Nanobody design against ribosomal protein eL30

The site on large ribosomal subunit protein eL30 from Hadesarchaea archaeon poses a mixed chemical problem. Hydrophobic side chains lie beside exposed loop backbone and charged helical residues, so a nanobody has to cover a greasy surface while finding partners for the polar groups it takes out of water.

Target sequence: MDMEKELARAMQTGKVVLGTDRSLKAVKRGEAKLVILASNCPEDVADDFKHYSKISELKVIHLDKNSRELGIICGVPFTVNVLAVIDPGDSAILSAVGSG

Starting nanobody: DVQLVESGGGLVNPGGSLRLSCAASGRTSSIYWMGWFRQAPGKEREFVVAIFGGGNTFDAVSLEGRFTISRDNAKNTVYLQINSLRPEDTAVYYCASLVIRDGDGYPPYNGEYYWGQGTLVTVSS

The predicted pose of the binder on its target:
């Protein structure tokens, strides 16, 4: 199961939000099922998401890829510090990160 | 190959609105996203907004929702609606697409960017 392939499929067929503020809003509303953090995500930002993972069923993954690399993985022309998956759509992204 | 042709640019008054069009032809089934960039005089080309196959859209945070993309799949055409135009919106607007070939499951970073020739939008000061 390839996480990068499944993320692209979630972007196409599901609902994914990109960016710190939009991701945090989705988490606070209980909409997010998965958060992916870039390696260079500021520590205070990352700690907020990790706090929510401790008090809910939210999965939080901290990649060994920086924000430029995560943007490239998503296929977008901008850097991505944080993203949240709300609906995996046709993807196996929730299983791919859990199994990987 | 994918070919992109923009239209709809022109001179507009501040506070006005404009709709740009971009028609895609060629290998359009391989398009991952279509969207818009712009380049103001003396500045680097910057991302504006894109629309993905499932209808998800992503915009530059700095533009705060003044730029809206929509799509007509039957015509392989996307539209950029620009509202509340300001002199700083003066730029050449480029349609762009990321095209991923080679079957299911290829990562989008293996794709190729295609660009239109650009259409000039001038907002009078």
């Amino acid at each position: 199961m390839d996480m990068e392939k499944e993320l692209a499929r979630a972007m196409q067929t599901g609902k994914v939000v990109l960016g710190t503020d939009r991701s945090l809003k989705a988490v606070k509303r209980g909409e997010a099922k998965l958060v992916i953090l870039a390696s260079n995500c500021p520590e205070d930002v990352a700690d907020d998401f990790k706090h929510y993972s401790k008090i809910s069923e939210l999965k939080v993954i901290h990649l060994d890829k920086n924000s430029r690399e995560l943007g490239i993985i998503c296929g977008v022309p901008f850097t991505v510090n944080v993203l949240a998956v709300i609906d995996p759509g046709d993807s196996a992204i929730l299983s791919a990160v859990g199994s990987g | 190959d994918v070919q992109l042709v923009e239209s709809g640019g022109g001179l507009v008054n501040p506070g006005g609105s404009l709709r740009l069009s971009c028609a895609a032809s060629g290998r359009t089934s391989s398009i991952y996203w279509m969207g818009w960039f712009r380049q103001a005089p003396g500045k680097e080309r910057e991302f504006v907004v894109a629309i993905f196959g499932g209808g998800n859209t992503f915009d530059a945070v700095s533009l705060e929702g003044r730029f809206t993309i929509s799509r007509d799949n039957a015509k392989n055409t996307v539209y950029l609606q620009i509202n509340s135009l300001r002199p700083e919106d003066t730029a050449v607007y480029y349609c762009a697409s990321l095209v991923i070939r080679d079957g299911d499951g290829y990562p989008p970073y293996n794709g190729e960017y295609y660009w239109g020739q650009g259409t000039l939008v001038t907002v009078s000061s």

Every structure and outcome here reflects how a prediction model sees the interface, and none comes from an experiment. Each variant is built on and compared with the reference, the best design so far. All substitutions are in the binder.

G54N+P108S changes a CDR2 glycine whose backbone hydrogen-bonds to that of target Q12, and a CDR3 proline resting on target G75. Predicted affinity rises, and the pair becomes the reference. N54 lies against Q12 and bonds to the target backbone at Q12 and G14, while S108 meets target I72. Asparagine plausibly suits this exposed backbone, though either substitution could carry the gain.

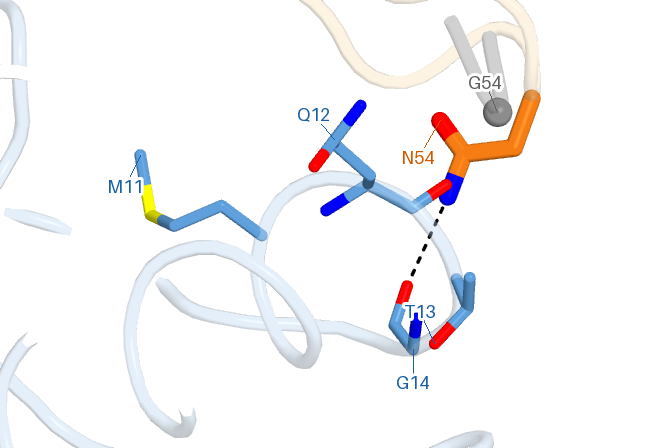
G54N beside target Q12 and G14, with the old residue in gray, the new in orange and the target in blue. The close-ups each come from a single predicted structure, whose polar contacts are dashed; only those that persist from model to model count as bonds in the text.

Y32W+Y113G enlarges a CDR1 tyrosine that touches target A8, Q12 and G75 and bonds to the C74 backbone, and removes a CDR3 ring grazing target V76 and P77. The variant scores below the reference. W32 keeps only A8 and Q12, and G113 makes no lasting contact, so the cost may come from either position.

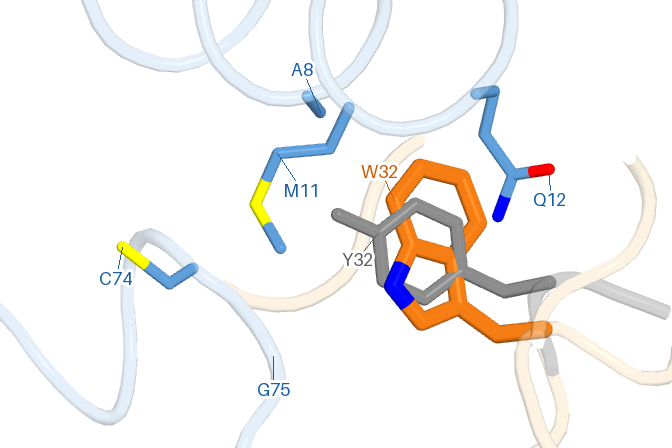
Y32W near target A8, Q12 and C74.

Y32Q+Y113W puts a flexible amide in place of the ring on target A8 and Q12, and a larger ring beside target P77. It is predicted to destabilize the complex severely. The model cannot place this binder reliably, leaving no contacts to explain why.

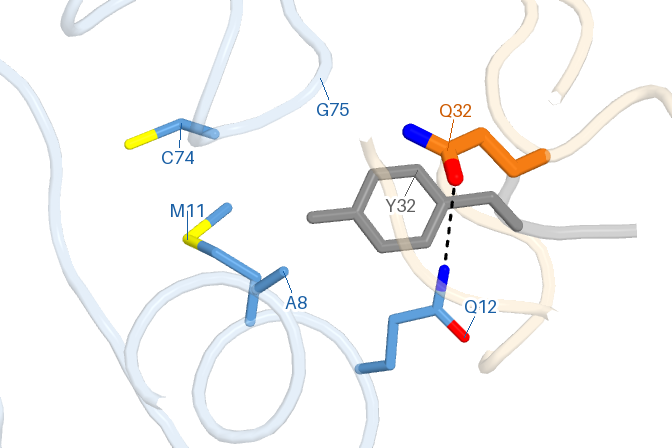
Y32Q near target A8, Q12 and C74.

D104A removes a CDR3 carboxylate that only brushes target K5. Predicted affinity hardly moves, and the reference stays. Alanine brushes K5 too, and binder S108 gains a hydrogen bond to target E4. The charge seems to contribute little in this background.

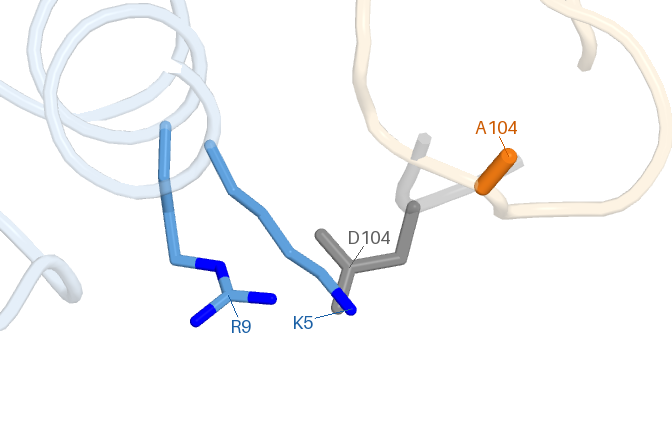
D104A with target K5 and R9.

Y32F deletes the hydroxyl from the tyrosine that bonds to the backbone of target C74. It scores about level with the reference and is not kept. F32 still covers target A8 and Q12 but loses C74 and G75, while binder D104 forms a salt bridge with target K5 and binder S108 bonds to target E4. The C74 bond appears dispensable, or at least easily offset.

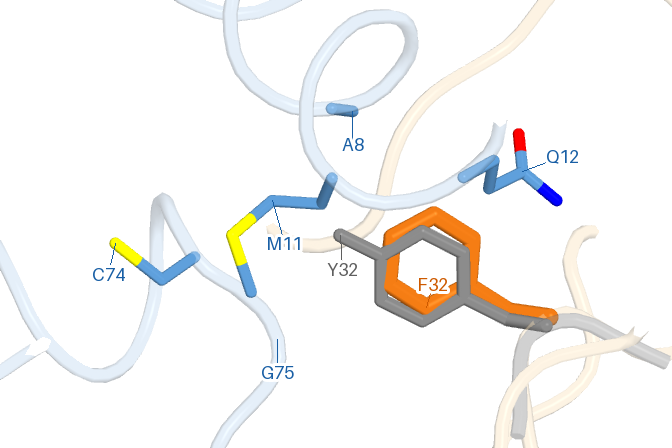
Y32F near target A8, Q12 and C74.

P107F+Y113E replaces a CDR3 proline seated on target A8, C74 and G75, and the tyrosine skimming target V76 and P77. Predicted affinity falls steeply. No dependable pose emerges, but the bulky ring may not fit, or the new charge may sit poorly beside nonpolar residues.

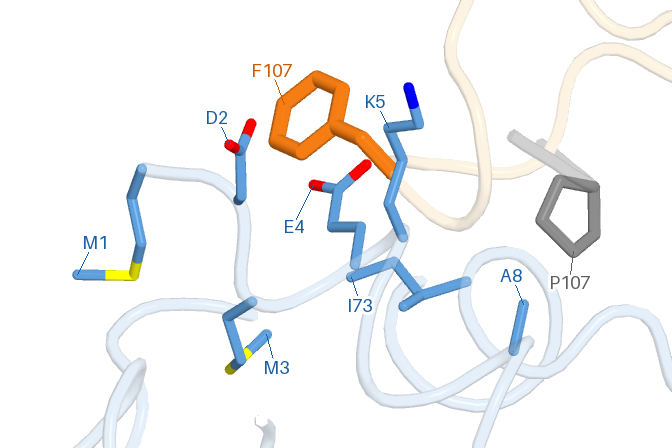
P107F laid onto the reference pose, near target E4, K5, A8 and I73.

Y32I trades the CDR1 tyrosine, spanning target A8, Q12, C74 and G75, for a branched aliphatic side chain. This is predicted to boost binding, and it joins the reference. I32 touches only Q12. Elsewhere, binder W33 gains target P77, binder F52 exchanges target Q12 for V76, and binder S108 bonds to target E4. A compact hydrophobe may let the neighboring rings settle more closely.

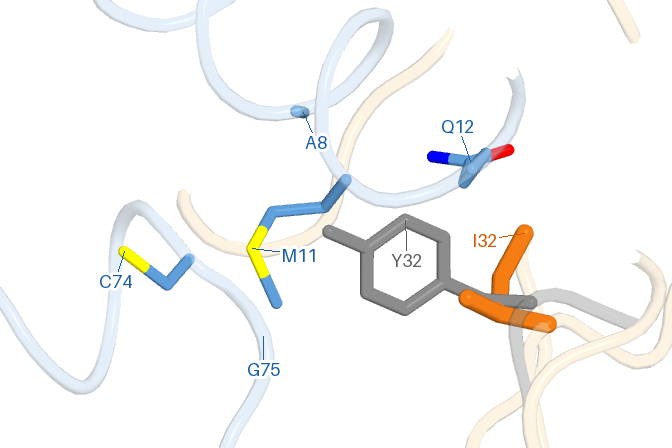
Y32I near target A8, Q12 and C74.

I32P+L98Y alters the isoleucine on target Q12 and a CDR3 leucine against target G75. The pair scores far below the reference, and its placement is uncertain. Proline could distort CDR1, and tyrosine could crowd the target loop.

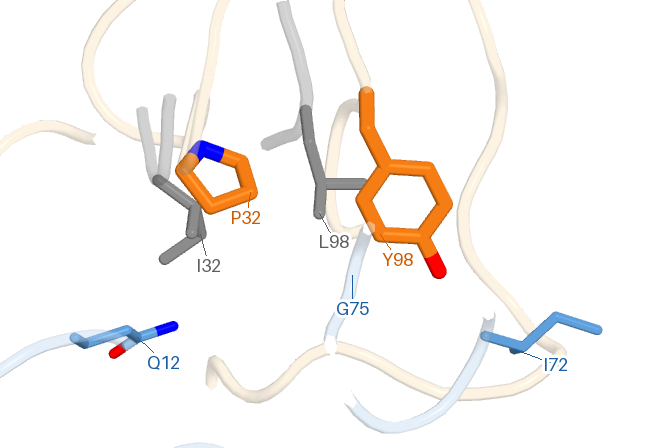
L98Y and I32P with target Q12, I72 and G75.

N54G+N56Q removes the amide bonded to the target backbone at Q12 and G14, and lengthens a second CDR2 amide bonded at G14. It is predicted to diminish binding. G54 makes just a backbone bond to Q12, while Q56 bonds to the backbone of target M11 and V16 and lies along K15 and V16. These additions apparently fail to repay the loss of N54 and of CDR3 contacts with target A8 and I72.

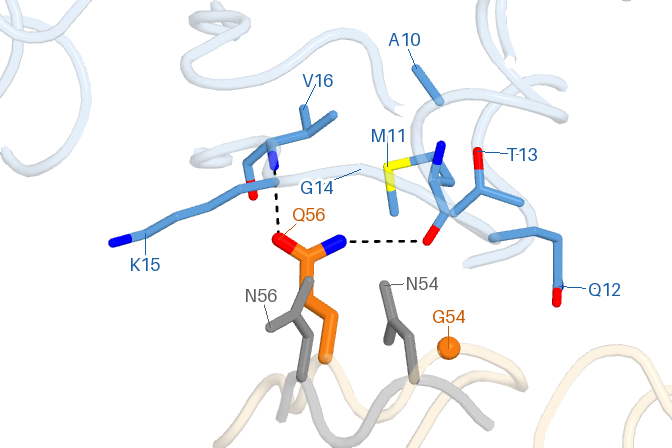
N56Q and N54G along target M11 to V16.

F58I+S108Y shrinks a CDR2 ring covering target M11, L18 and F78, and enlarges the serine that bonds to target E4 beside I72 and I73. Predicted affinity falls sharply, with no trustworthy pose to inspect. Lost hydrophobic coverage and crowding at position 108 are both plausible causes.

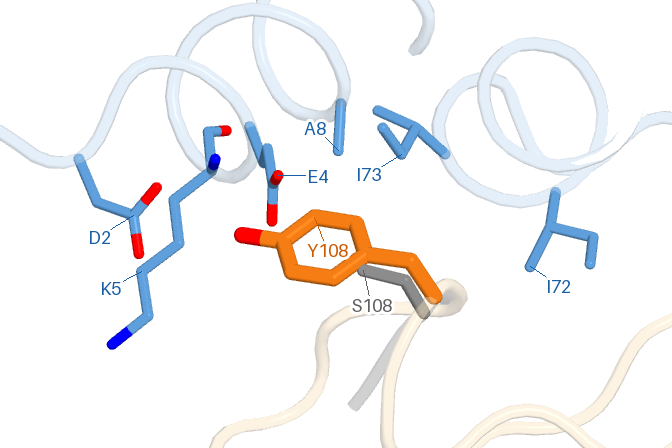
S108Y near target E4, I72 and I73.

D104T+Y113H changes an aspartate that now forms a salt bridge with target K5, and the tyrosine now resting on target P77. This is predicted to destabilize the complex greatly. Neither new residue holds a steady contact, and binder S108 loses target E4 and I73. The earlier tolerance of D104A points toward position 113, but that reference lacked the salt bridge.

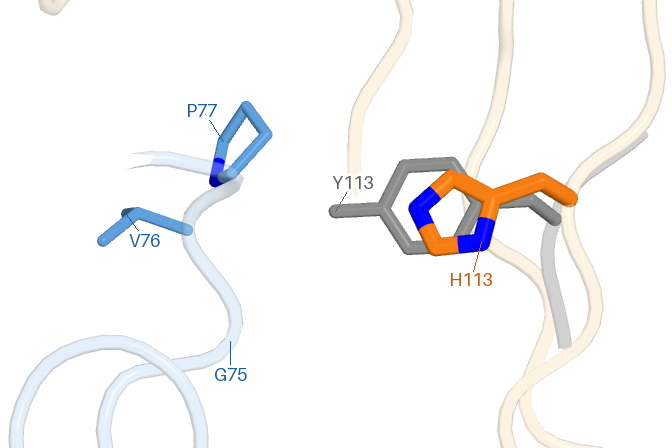
Y113H beside target G75, V76 and P77.

N54G+Y106T removes the amide at target Q12 and G14, along with a CDR3 tyrosine that bonds to target D2 and lies across E4 and K5. The result scores far below the reference. G54 only grazes Q12, T106 retains K5 alone, and binder S108 loses target E4 and I72. Two separate parts of the interface seem to loosen together.

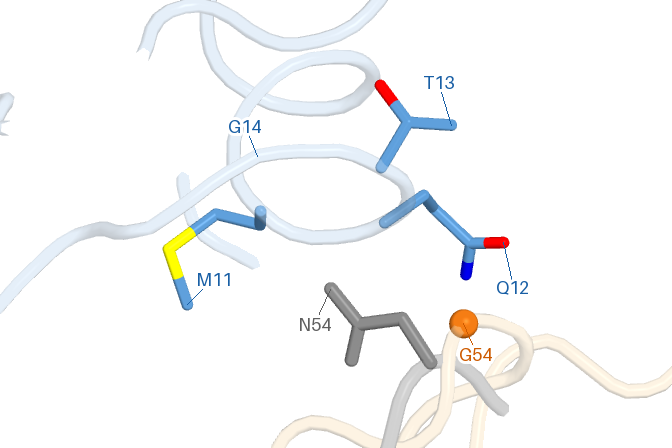
N54G beside target Q12 and G14.

I32M+N54M puts methionine at two positions touching target Q12, the second also bonded to the Q12 and G14 backbone. Predicted affinity falls a long way. M32 contacts target Q12 and G75, and M54 contacts target Q12 and T13, while binder S108 leaves target I72 and I73. Methionine cannot reproduce the amide's hydrogen bonds, which may explain part of the loss.

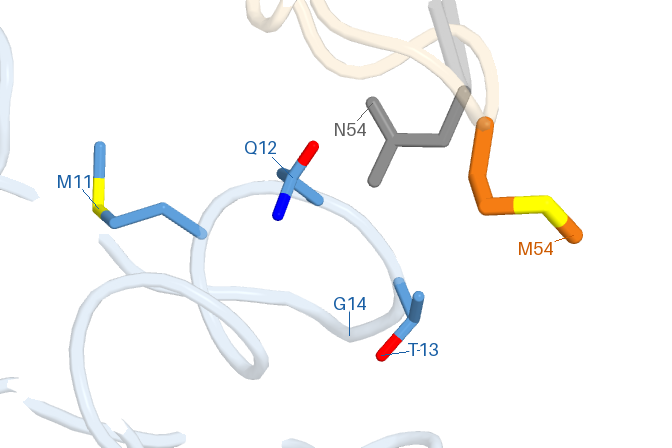
N54M beside target Q12, T13 and G14.

N56Q, alone this time, extends the amide bonded to the backbone of target G14. Predicted binding is essentially unchanged, so N56 stays. Q56 bonds to the target backbone at M11, G14 and V16 and touches K15, with its flexibility perhaps offsetting the added bonds. This implicates N54G in the earlier loss with N54G+N56Q.

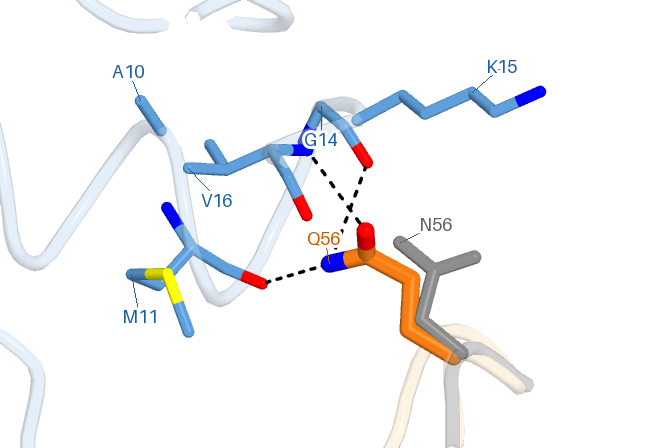
N56Q with target M11, G14, K15 and V16.

D59S+Y106L replaces the CDR2 aspartate paired with target R22 and the tyrosine on target D2, E4 and K5. The variant is predicted to diminish binding. S59 scarcely reaches R22, L106 keeps only K5, and binder S108 loses target E4, I72 and I73. Either the missing salt bridge or the displaced CDR3 contacts could be responsible.

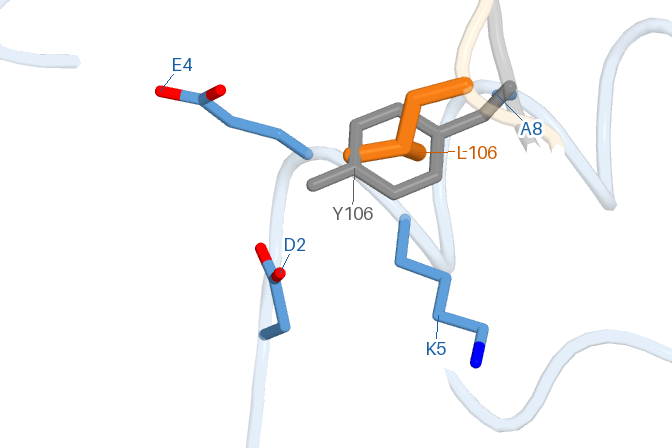
Y106L near target D2, E4 and K5.

W33Y+D59E changes the CDR1 tryptophan that bonds to the backbone of target G75 and covers P77, and lengthens the acid paired with target R22. It scores far below the reference, and the model settles on no clear arrangement. Both substitutions are conservative, suggesting that exact geometry matters in at least one place.

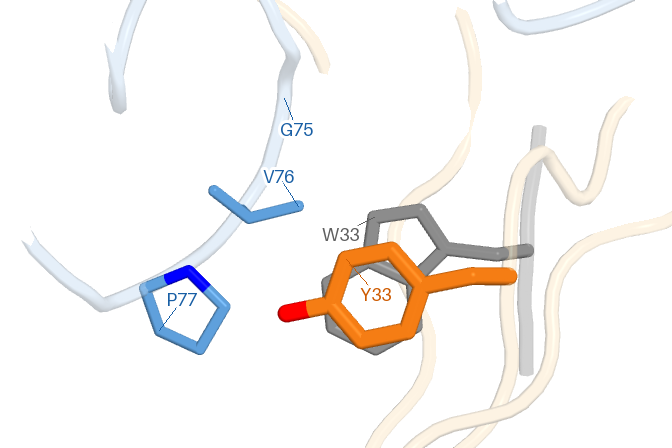
W33Y beside target G75, V76 and P77.

N54G+S108G strips the side chains that meet target Q12 and G14 and target E4, I72 and I73. It is predicted to destabilize the complex strongly. G54 has only its backbone bond to Q12, G108 just brushes I72, and binder Y106 loses its bond to target D2. Added loop flexibility may compound these losses.

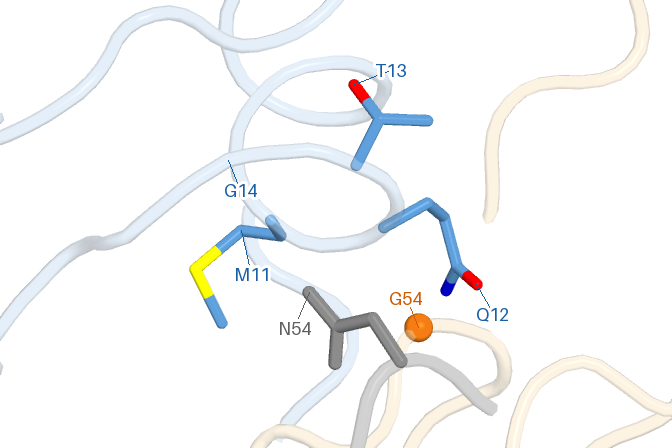
N54G near target M11 to G14.

F58V puts a small branched residue in place of the ring over target M11, L18 and F78. Predicted affinity falls heavily. Valine makes only glancing contact with target M11, L18 and V76, and binder W33 and F52 lose target P77 and V76 respectively. The phenyl ring probably both fills this hydrophobic patch and supports its aromatic neighbors.

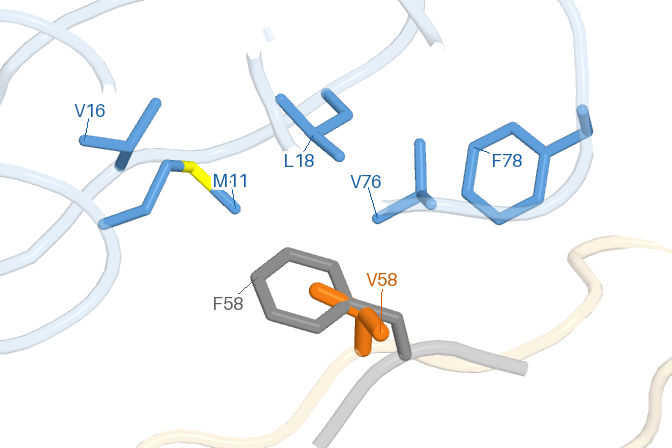
F58V with target M11, L18, V76 and F78.

G105D adds a carboxylate at a CDR3 glycine with no persistent target contact. It scores below the reference. D105 finds no partner either, but binder Y106 loses target D2 and K5 and binder P107 loses target G75, while binder Y109 gains target E4 and I72. Glycine may permit a loop shape that aspartate disfavors.

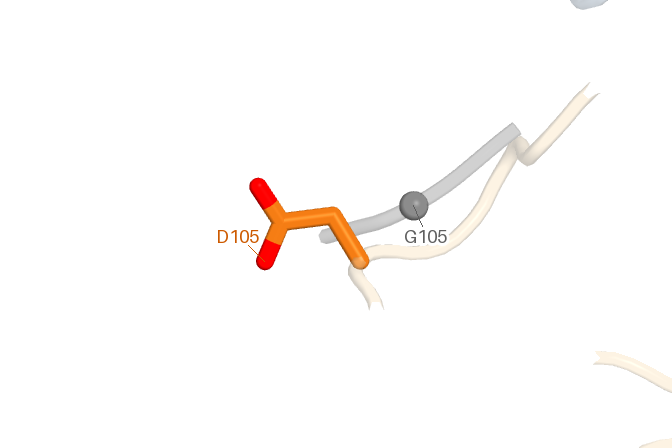
G105D, with no target residue close enough to be drawn.

The best design carries Y32I+G54N+P108S. It scores far above the starting nanobody, with moderate confidence in its predicted interface.

Final nanobody: DVQLVESGGGLVNPGGSLRLSCAASGRTSSIIWMGWFRQAPGKEREFVVAIFGNGNTFDAVSLEGRFTISRDNAKNTVYLQINSLRPEDTAVYYCASLVIRDGDGYPSYNGEYYWGQGTLVTVSS

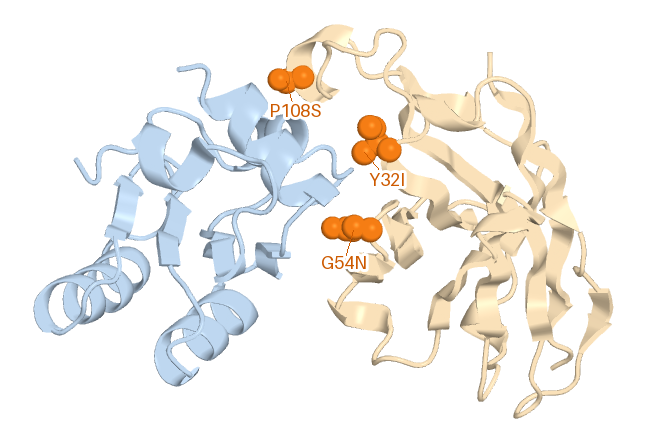
The final complex, with the target in pale blue, the binder in pale orange and the side chains from Y32I, G54N and P108S as orange spheres.

The predictions favor an aromatic core over target M11, L18 and V76 to F78, supplied by binder W33, F52, F58 and Y113 with framework F37 and F47. The evidence is clearest for a large ring at 58, the only one of these changed alone. Beside that core, they favor isoleucine at binder position 32, asparagine at 54 to bond with exposed target backbone, and either amide at 56.

Around the charged rim, the preferred design sets binder D59 against target R22, binder Y106 against target D2, E4 and K5, and a small binder S108 by target E4, although these preferences rest on paired substitutions. The predictions argue against shrinking F58, removing the amide at 54 or putting aspartate at 105, and more tentatively against bulky rings at 98, 107 and 108.